# Antibody substitutions against a PadR family regulator

The target, a PadR family transcriptional regulator from Mycoplasmatota: MNTQMKKGIVELCIMKLIQHKKSSTFEILSKMKNLEVSENTIYPILRRLYSDGFLKQEKANNEVGAPRKYYDLTDRGLEQLNLLMGEWEEFTHSVNQILKGENHE

The starting antibody Fv: VH: QVQLQQSGPEVVKPGASVKMSCKASGYTFTSYAMHWVRQKPGQGLDWIGYIQPDDGDADYDEKFKGKATLTSDTSTSTAYMELSSLRSEDTAVYYCARLATSTLGGDAENYWGQGTLVTVSS VL: DIVMTQSPDSLAVSLGERVTMNCKSSQSLFYFLYNKSDLAWYQQKPGQSPKLLIYWASTRQSGVPDRFSGSGSGTDFTLTISSVQAEDVAVYYCQQGFEGYTFGGGTKLEIK

The two are predicted to dock like this:
């Protein structure tokens, strides 16, 4: 899967991680490293998600050894995540039908 | 209704700095980034950068780093841009804008200020 | 960096004519799960701020007349005005939002 196709999937994964638990940039990078996604892909996506009103930032009160900022989803961001989840489910269902020798839902 | 009201025109000498404002109303100021765009006379649109008002983080196009400084005041719902060390080629209209596009199920949230003309006269 | 190239630089047409203008990006703007390309078209009339016409390459913004349509995907995009009106005199800009924010150089539309 080329870098262009990965951007949509990475966006979905980032939003899902944040929905599960509000997350610092460091936590997002660490989790996405397991999927072999680089900082050069993640930072532009975070900036876009914020610009579109999908993310909000909260300050941590912990001053020592902890990240200063956490991301959480806005209401608009949660709606977007649900729509992207729907698109992902439809796509993966269609792909699995083809890979298993079925081509219709 | 969303409005972005920009400060009035400025005439300044080379070497000076200018700080312009963009007052937002009709939406939650901290929910969206505020973008800034330059348009030189008779020319196209150049993206300058944006600011995230809730924490004051800003990001800039490379050619505006060191030239533009973006700030905001959440208590007045106002974004600011300061341009430093002005030269005649900095003469332009400067727009603030909210450039959020539509989601799969949402509306486009695209709004522009009226522009601030900065004239650098030698 | 994504470079946006518009053509032609200017057009002069008669009222009621069909107009086509082009925008090309140096990289694909296609967003996988969106199944759309992140390309917007703006209209800027003389002395006015830019106004969004089209987003996601082909979705018309509310209040934009249906004589305006966008098409294309990936790297090649077209704005079409099916029957040009006098009020359509403007410069038209494409803009990518896939990676950063970059505008094309514009296409100026005039009436003969």
């Amino acid at each position: 899967m080329n870098t262009q196709m990965k951007k949509g999937i990475v966006e979905l994964c980032i939003m899902k991680l944040i929905q599960h638990k509000k997350s610092s940039t460091f936590e997002i990078l660490s989790k996405m490293k397991n999927l072999e996604v680089s900082e050069n892909t993640i930072y532009p996506i975070l900036r876009r998600l914020y610009s579109d009103g999908f993310l909000k930032q909260e300050k941590a009160n912990n001053e020592v050894g902890a990240p200063r900022k956490y991301y959480d989803l806005t209401d608009r961001g949660l709606e977007q995540l649900n729509l992207l989840m729907g698109e992902w489910e439809e796509f993966t269902h269609s792909v699995n039908q083809i890979l298993k020798g079925e081509n219709h839902e | 209704q969303v409005q972005l009201q920009q400060s009035g025109p400025e005439v300044v000498k080379p070497g000076a700095s200018v700080k312009m404002s963009c007052k937002a109303s009709g939406y939650t100021f901290t929910s969206y980034a505020m973008h800034w765009v330059r348009q030189k006379p008779g020319q196209g649109l150049d993206w300058i950068g944006y600011i995230q008002p809730d924490d004051g983080d800003a990001d800039y196009d490379e050619k505006f780093k060191g030239k533009a400084t973006l700030t905001s005041d959440t208590s007045t719902s106002t974004a600011y841009m300061e341009l430093s060390s002005l030269r005649s080629e900095d003469t332009a209209v400067y727009y603030c804008a909210r450039l959020a596009t539509s989601t799969l199920g949402g509306d486009a949230e695209n709004y522009w200020g009226q522009g601030t003309l900065v004239t650098v006269s030698s | 960096d994504i470079v946006m190239t518009q053509s032609p630089d200017s057009l002069a047409v008669s009222l009621g004519e069909r107009v086509t203008m082009n925008c090309k990006s140096s990289q694909s703007l296609f967003y996988f799960l969106y199944n759309k390309s992140d390309l917007a078209w703006y209209q800027q009339k003389p002395g006015q701020s830019p106004k969004l016409l089209i987003y996601w390459a082909s979705t018309r913004q509310s209040g934009v007349p249906d004589r305006f349509s966008g098409s294309g995907s990936g790297t090649d995009f077209t704005l079409t005005i099916s029957s040009v009106q006098a009020e359509d005199v403007a410069v038209y800009y494409c803009q990518q939002g896939f990676e950063g924010y970059t505008f094309g150089g514009g296409t100026k539309l005039e009436i003969k």

The site is mostly helical. VH faces target Arg47, Tyr50, Ser51, Asp52 and Arg76, while VL covers the N-terminal helix from Gln4 to Leu12 and reaches Arg48, Leu84 and Trp88. Antibody residues carry a VH or VL label and are numbered sequentially along each chain; all others are the target's.

Every structure and binding effect here is inferred by computation, not observed. Each variant makes one substitution in the current lead, initially the starting Fv.

## VH Ala100 to Pro

Basically, VH Ala100 to Pro pushes predicted binding down. The alanine, in CDR-H3, rests against target Asp52, and with proline the complex cannot be placed reliably. The ring probably restricts the loop's backbone unfavorably.

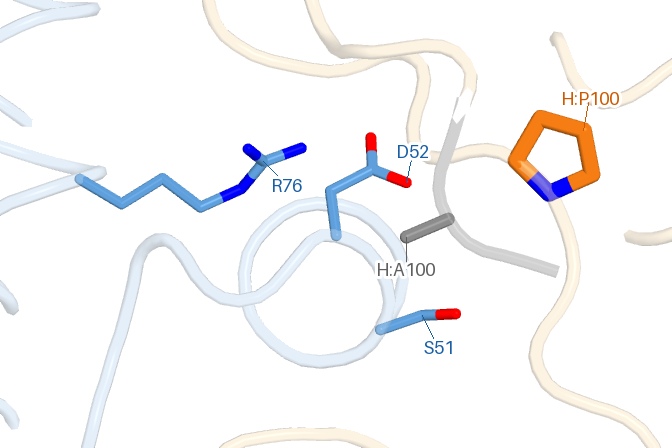
VH Ala100 to Pro, laid onto the earlier pose near Ser51, Asp52 and Arg76, with the old side chain gray, the new one orange and target residues blue. Each close-up shows one of several predicted models, with close polar atoms joined by dashes; the description keeps to bonds found in a majority of the models.

## VH Leu104 to Pro

In a phrase, VH Leu104 to Pro is predicted to be much worse. This CDR-H3 leucine lies on target Leu83 and hydrogen-bonds to Gln80 through its backbone. No dependable pose survives the change. Proline shortens the hydrophobic side chain and removes the amide hydrogen, so it may spoil both interactions.

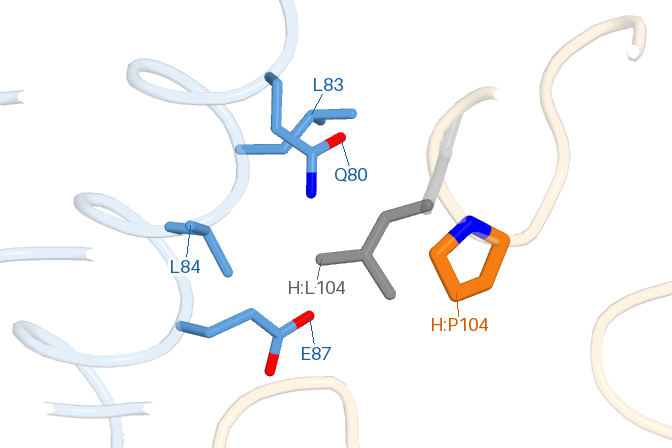
VH Leu104 to Pro, with target Gln80, Leu83, Leu84 and Glu87.

## VL Phe98 to Ile

For VL Phe98 to Ile, the computed call is essentially no change. The CDR-L3 phenylalanine contacts target Gln4 and Lys7, with a backbone hydrogen bond to the latter. Isoleucine keeps only Gln4, suggesting that this Lys7 contact contributes little. Phenylalanine stays.

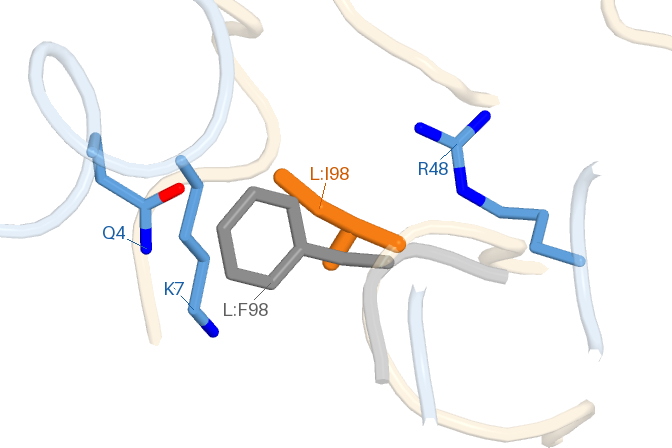
VL Phe98 to Ile, with target Gln4, Lys7 and Arg48.

## VL Leu33 to Gly

VL Leu33 to Gly makes the antibody a weaker predicted binder. From CDR-L1, the leucine nestles against target Gly8, Leu12 and Trp88. Glycine leaves the binding mode uncertain, presumably because it vacates that hydrophobic patch and loosens the loop.

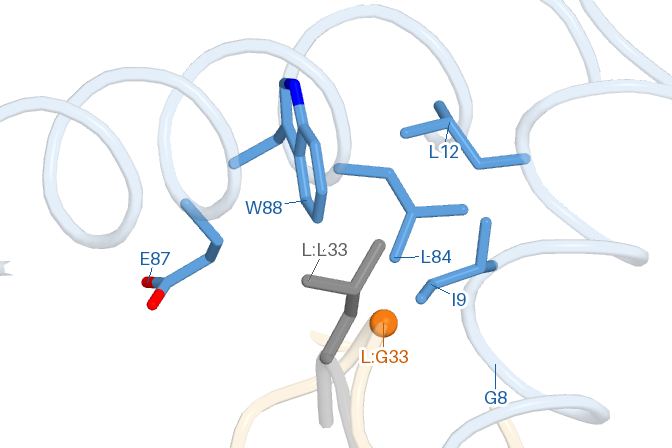
VL Leu33 to Gly, with target Gly8, Ile9, Leu12, Leu84, Glu87 and Trp88.

## VL Ser28 to Arg

Once VL Ser28 becomes Arg, expected affinity is lower. The CDR-L1 serine only grazes target Gln4, and the variant has no trustworthy pose. So slight a contact explains little, though a long cation might be unwelcome beside a helix carrying target Lys6 and Lys7.

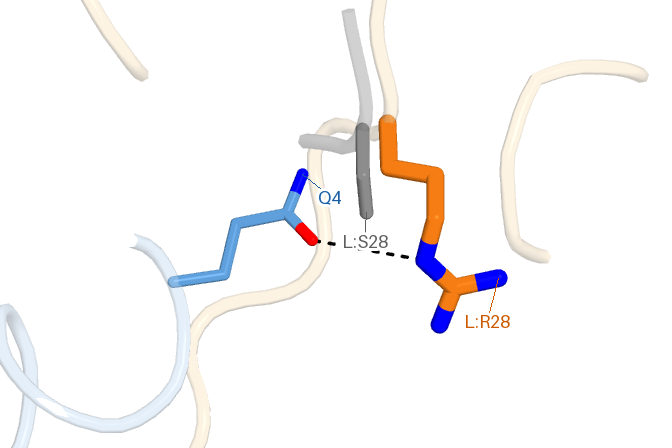
VL Ser28 to Arg, with target Gln4.

## VH Asp54 to Asn

VH Asp54 to Asn moves modelled binding downward. The CDR-H2 aspartate sits against target Tyr50 and hydrogen-bonds to it; with asparagine, the docking becomes uncertain. As the two are nearly the same shape, I suspect the carboxylate matters, being the stronger acceptor for a tyrosine hydroxyl.

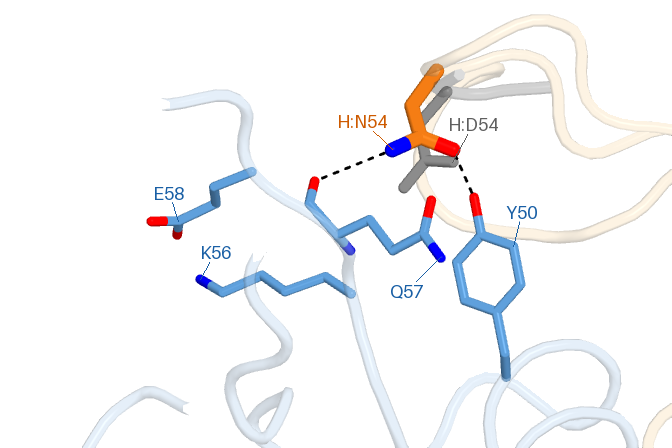
VH Asp54 to Asn, with target Tyr50, Lys56, Gln57 and Glu58.

## VH Leu99 to Gln

My word for VH Leu99 to Gln, as predicted, is neutral. In CDR-H3, leucine just brushes target Asp52, and glutamine brushes Ser51 as well. Elsewhere, VH Asp55 reaches target Lys69 and VL Leu33 reaches Glu87, while VH Tyr50 stops packing on Arg47. The position seems too peripheral to matter much, and leucine stays.

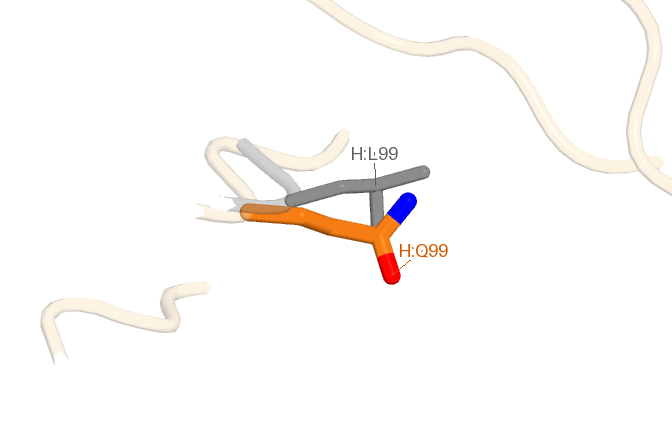
VH Leu99 to Gln, with no target residue close enough to draw.

## VH Tyr32 to Phe

The computed verdict on VH Tyr32 to Phe is improved binding, and this variant becomes the current lead. Both CDR-H1 rings lie against target Asp52, Gly53 and Arg76. VL Leu33 gains Glu87, but it also does so in the neutral VH Gln99 variant, so the contacts offer no clear explanation. Perhaps the hydroxyl costs desolvation without earning a hydrogen bond.

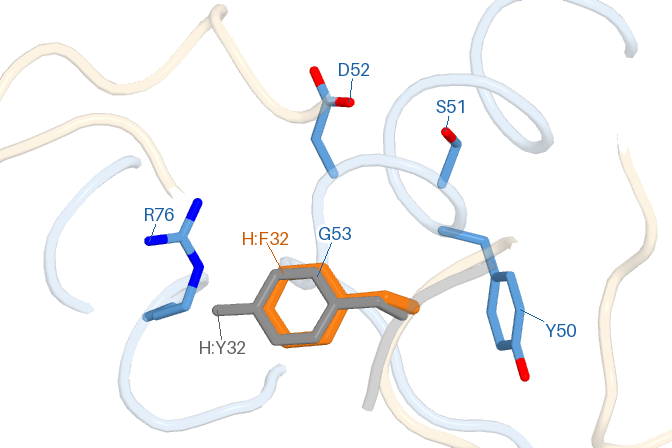
VH Tyr32 to Phe, with target Tyr50, Ser51, Asp52, Gly53 and Arg76.

## VH Glu109 to Tyr

VH Glu109 to Tyr leaves the antibody binding far worse in the prediction. In the current lead, this CDR-H3 glutamate packs against target Arg76 and forms a salt bridge with it. Tyrosine yields no reliable complex, plausibly because it both removes the complementary charge and adds a bulky ring.

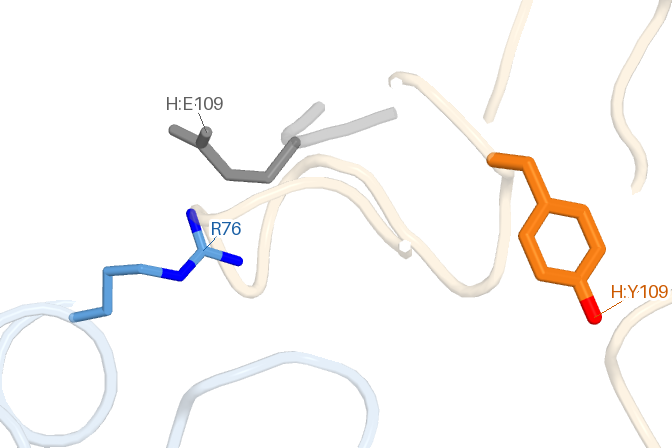
VH Glu109 to Tyr, laid onto the earlier pose beside target Arg76.

## VL Tyr31 to Trp

With VL Tyr31 changed to Trp, predicted affinity falls. The CDR-L1 tyrosine contacts target Lys7 and Arg48 and hydrogen-bonds to the arginine. Tryptophan keeps the packing and adds Gly8, but that hydrogen bond goes, as does the salt bridge from VH Asp59 to target Arg47. The indole may be too bulky to sit comfortably against the helix.

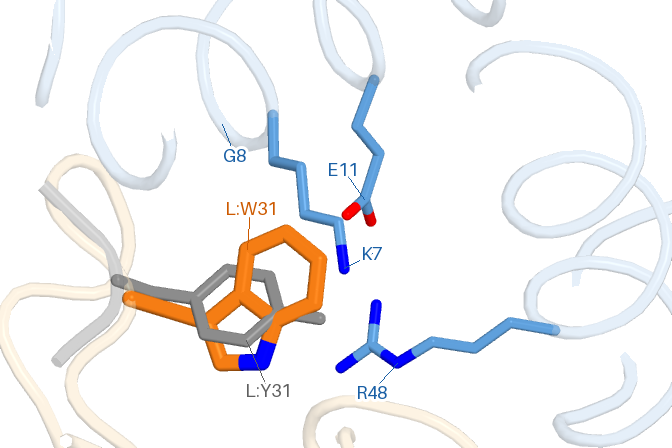
VL Tyr31 to Trp, with target Lys7, Gly8, Glu11 and Arg48.

## VL Tyr34 to Asp

Put simply, VL Tyr34 to Asp drives predicted binding sharply down. This CDR-L1 tyrosine hydrogen-bonds to target Glu11 and Gln80 and leans on Leu84. The aspartate variant finds no convincing pose. Aspartate is probably too short to bridge these helices, and its charge would be repelled by Glu11.

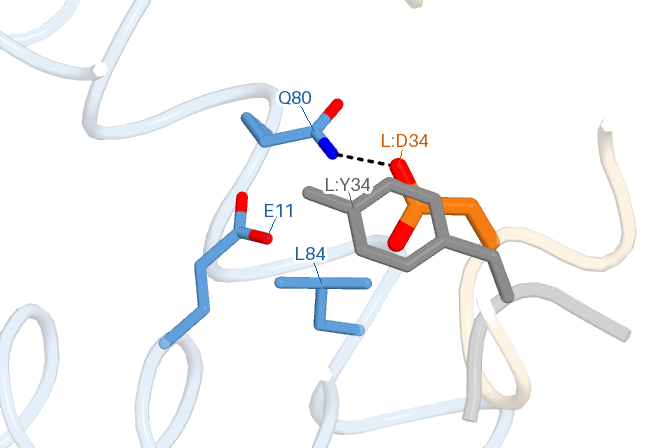
VL Tyr34 to Asp, with target Glu11, Gln80 and Leu84.

## VH Gln52 to His

I would sum up VH Gln52 to His as neutral for modelled binding. The CDR-H2 glutamine lies on target Tyr50 and hydrogen-bonds to Gln57; histidine keeps the packing and bonds to the Tyr50 backbone instead. VH His35 loses its bond to target Ser51, and VL Tyr31 its packing on Arg48. The changes apparently balance, and glutamine stays.

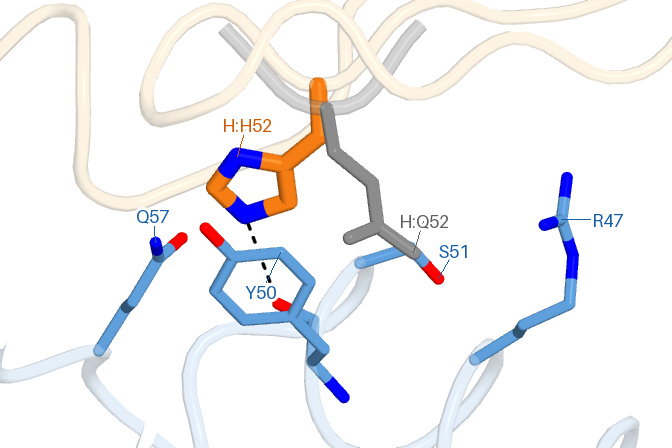
VH Gln52 to His, with target Arg47, Tyr50, Ser51 and Gln57.

## VH Phe32 to Trp

For VH Phe32 to Trp, the predicted call is weaker binding. Tryptophan still touches target Asp52, Gly53 and Arg76, and VL Tyr34 gains packing on Gln80. However, VH Leu104 no longer packs against target Gln80 and Leu84, and VH Glu109 loses its salt bridge to Arg76. The larger ring seems to displace CDR-H3, making phenylalanine the best fit of the aromatics tried.

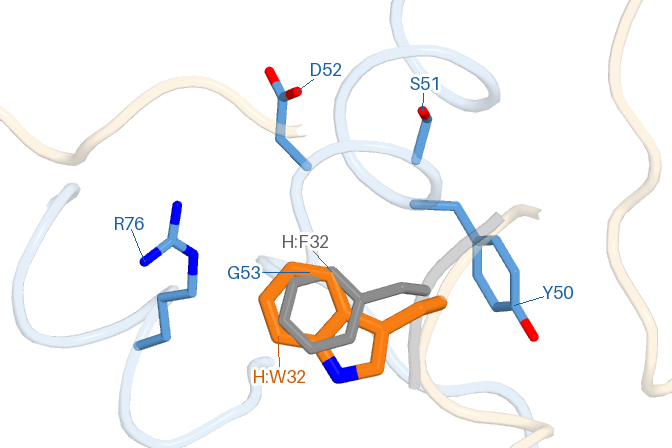
VH Phe32 to Trp, with target Tyr50, Ser51, Asp52, Gly53 and Arg76.

## VH Gln52 to Leu

VH Gln52 to Leu makes no real difference to computed binding. Leucine gives up the hydrogen bond to target Gln57 and spreads across Arg47, Tyr50 and Ser51, while VH Asp59 loses its salt bridge to Arg47. All three residues tried here touch target Tyr50, which may matter more than their polarity. Glutamine again stays.

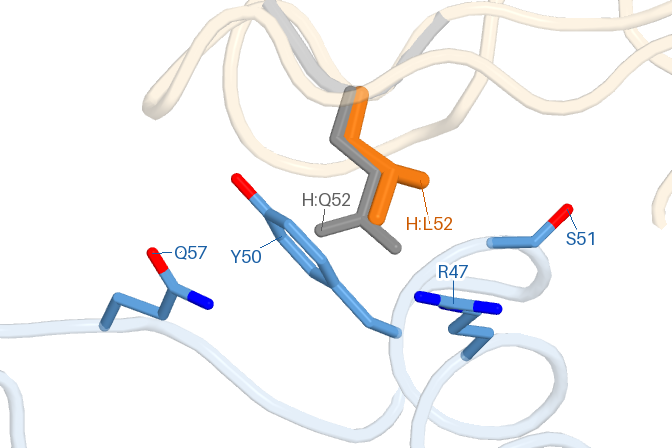
VH Gln52 to Leu, with target Arg47, Tyr50, Ser51 and Gln57.

## VH Ala100 to Ile

Once VH Ala100 becomes Ile, expected affinity is much higher, and this is the new current lead. Isoleucine contacts target Asp52 just as alanine does, but the surroundings rearrange. VH Gln52 bonds to the backbone of target Tyr50, VH Asp55 packs on that tyrosine, and VL Tyr101 bonds to Arg48. Lost are the hydrogen bonds from the VH Thr30 backbone to target Tyr50 and from VH His35 to Ser51, along with a salt bridge from VH Asp57 to Arg47.

No single contact explains the gain. My inference is that isoleucine fills the space more fully and reseats the Fv, without proline's backbone constraint.

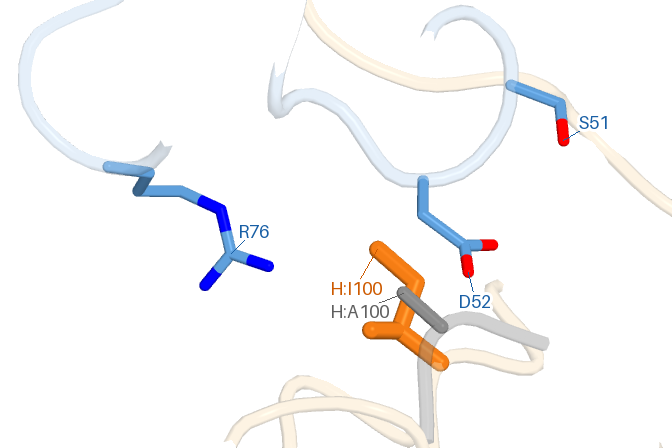
VH Ala100 to Ile, with target Ser51, Asp52 and Arg76.

## VL Tyr31 to Ile

VL Tyr31 to Ile pushes predicted binding upward and is carried forward. In the current lead, the tyrosine now only skims target Gln4, Lys7 and Glu11, whereas isoleucine packs properly on Lys7. VL Ser28 settles against target Gln4, and VL Phe32 gains a backbone-to-backbone hydrogen bond with Gln4 while losing Ile9. A compact side chain may let CDR-L1 seat better, consistent with tryptophan's poorer showing in the earlier lead.

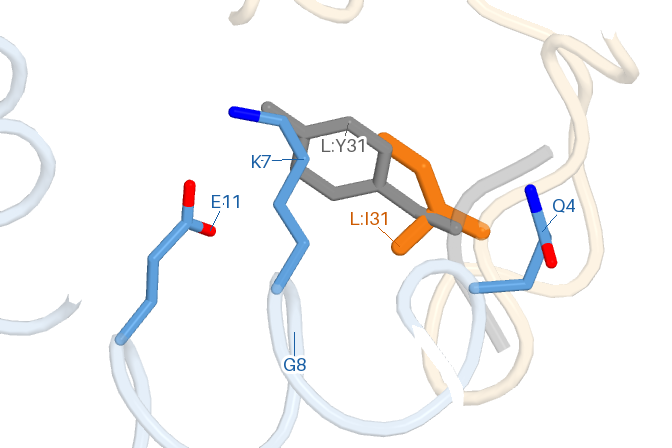
VL Tyr31 to Ile, with target Gln4, Lys7, Gly8 and Glu11.

## The resulting antibody

The best design combines VH Tyr32 to Phe, VH Ala100 to Ile and VL Tyr31 to Ile. Its interface is confidently modelled, and it is predicted to bind far better than the starting Fv.

Its sequence: VH: QVQLQQSGPEVVKPGASVKMSCKASGYTFTSFAMHWVRQKPGQGLDWIGYIQPDDGDADYDEKFKGKATLTSDTSTSTAYMELSSLRSEDTAVYYCARLITSTLGGDAENYWGQGTLVTVSS VL: DIVMTQSPDSLAVSLGERVTMNCKSSQSLFIFLYNKSDLAWYQQKPGQSPKLLIYWASTRQSGVPDRFSGSGSGTDFTLTISSVQAEDVAVYYCQQGFEGYTFGGGTKLEIK

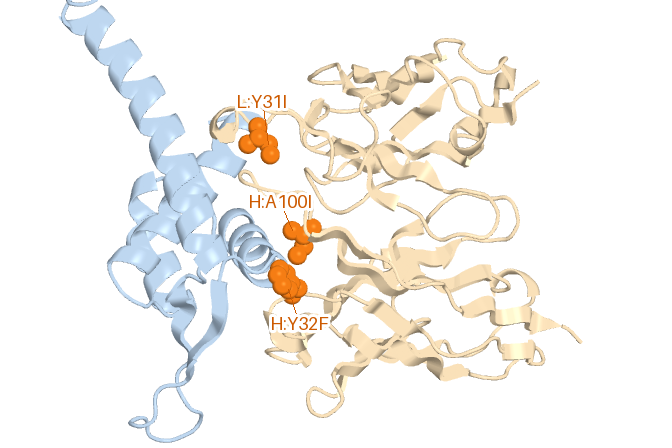
The final complex, with the target pale blue, the antibody pale orange and side chains that differ from the start as orange spheres.

## What this target wants

The predictions favor well-fitted hydrophobic side chains around target Asp52: phenylalanine at VH 32 and isoleucine at VH 100. Along the target's N-terminal helix, they favor compact isoleucine at VL 31 against Lys7 and leucine at VL 33 against Gly8, Leu12 and Trp88.

They also favor keeping VL Tyr34 bonded to target Glu11, VH Asp54 bonded to target Tyr50, and VH Leu104 on target Leu83 with its backbone bonded to Gln80. VH Glu109 is preferred over tyrosine, although its salt bridge to target Arg76 does not appear in the final model. VH 52, VH 99 and VL 98 tolerate the alternatives tried.

The changes to avoid, on these predictions, are proline at VH 100 or 104, tryptophan at VH 32 or VL 31, arginine at VL 28, glycine at VL 33, asparagine at VH 54, and aspartate at VL 34 facing target Glu11.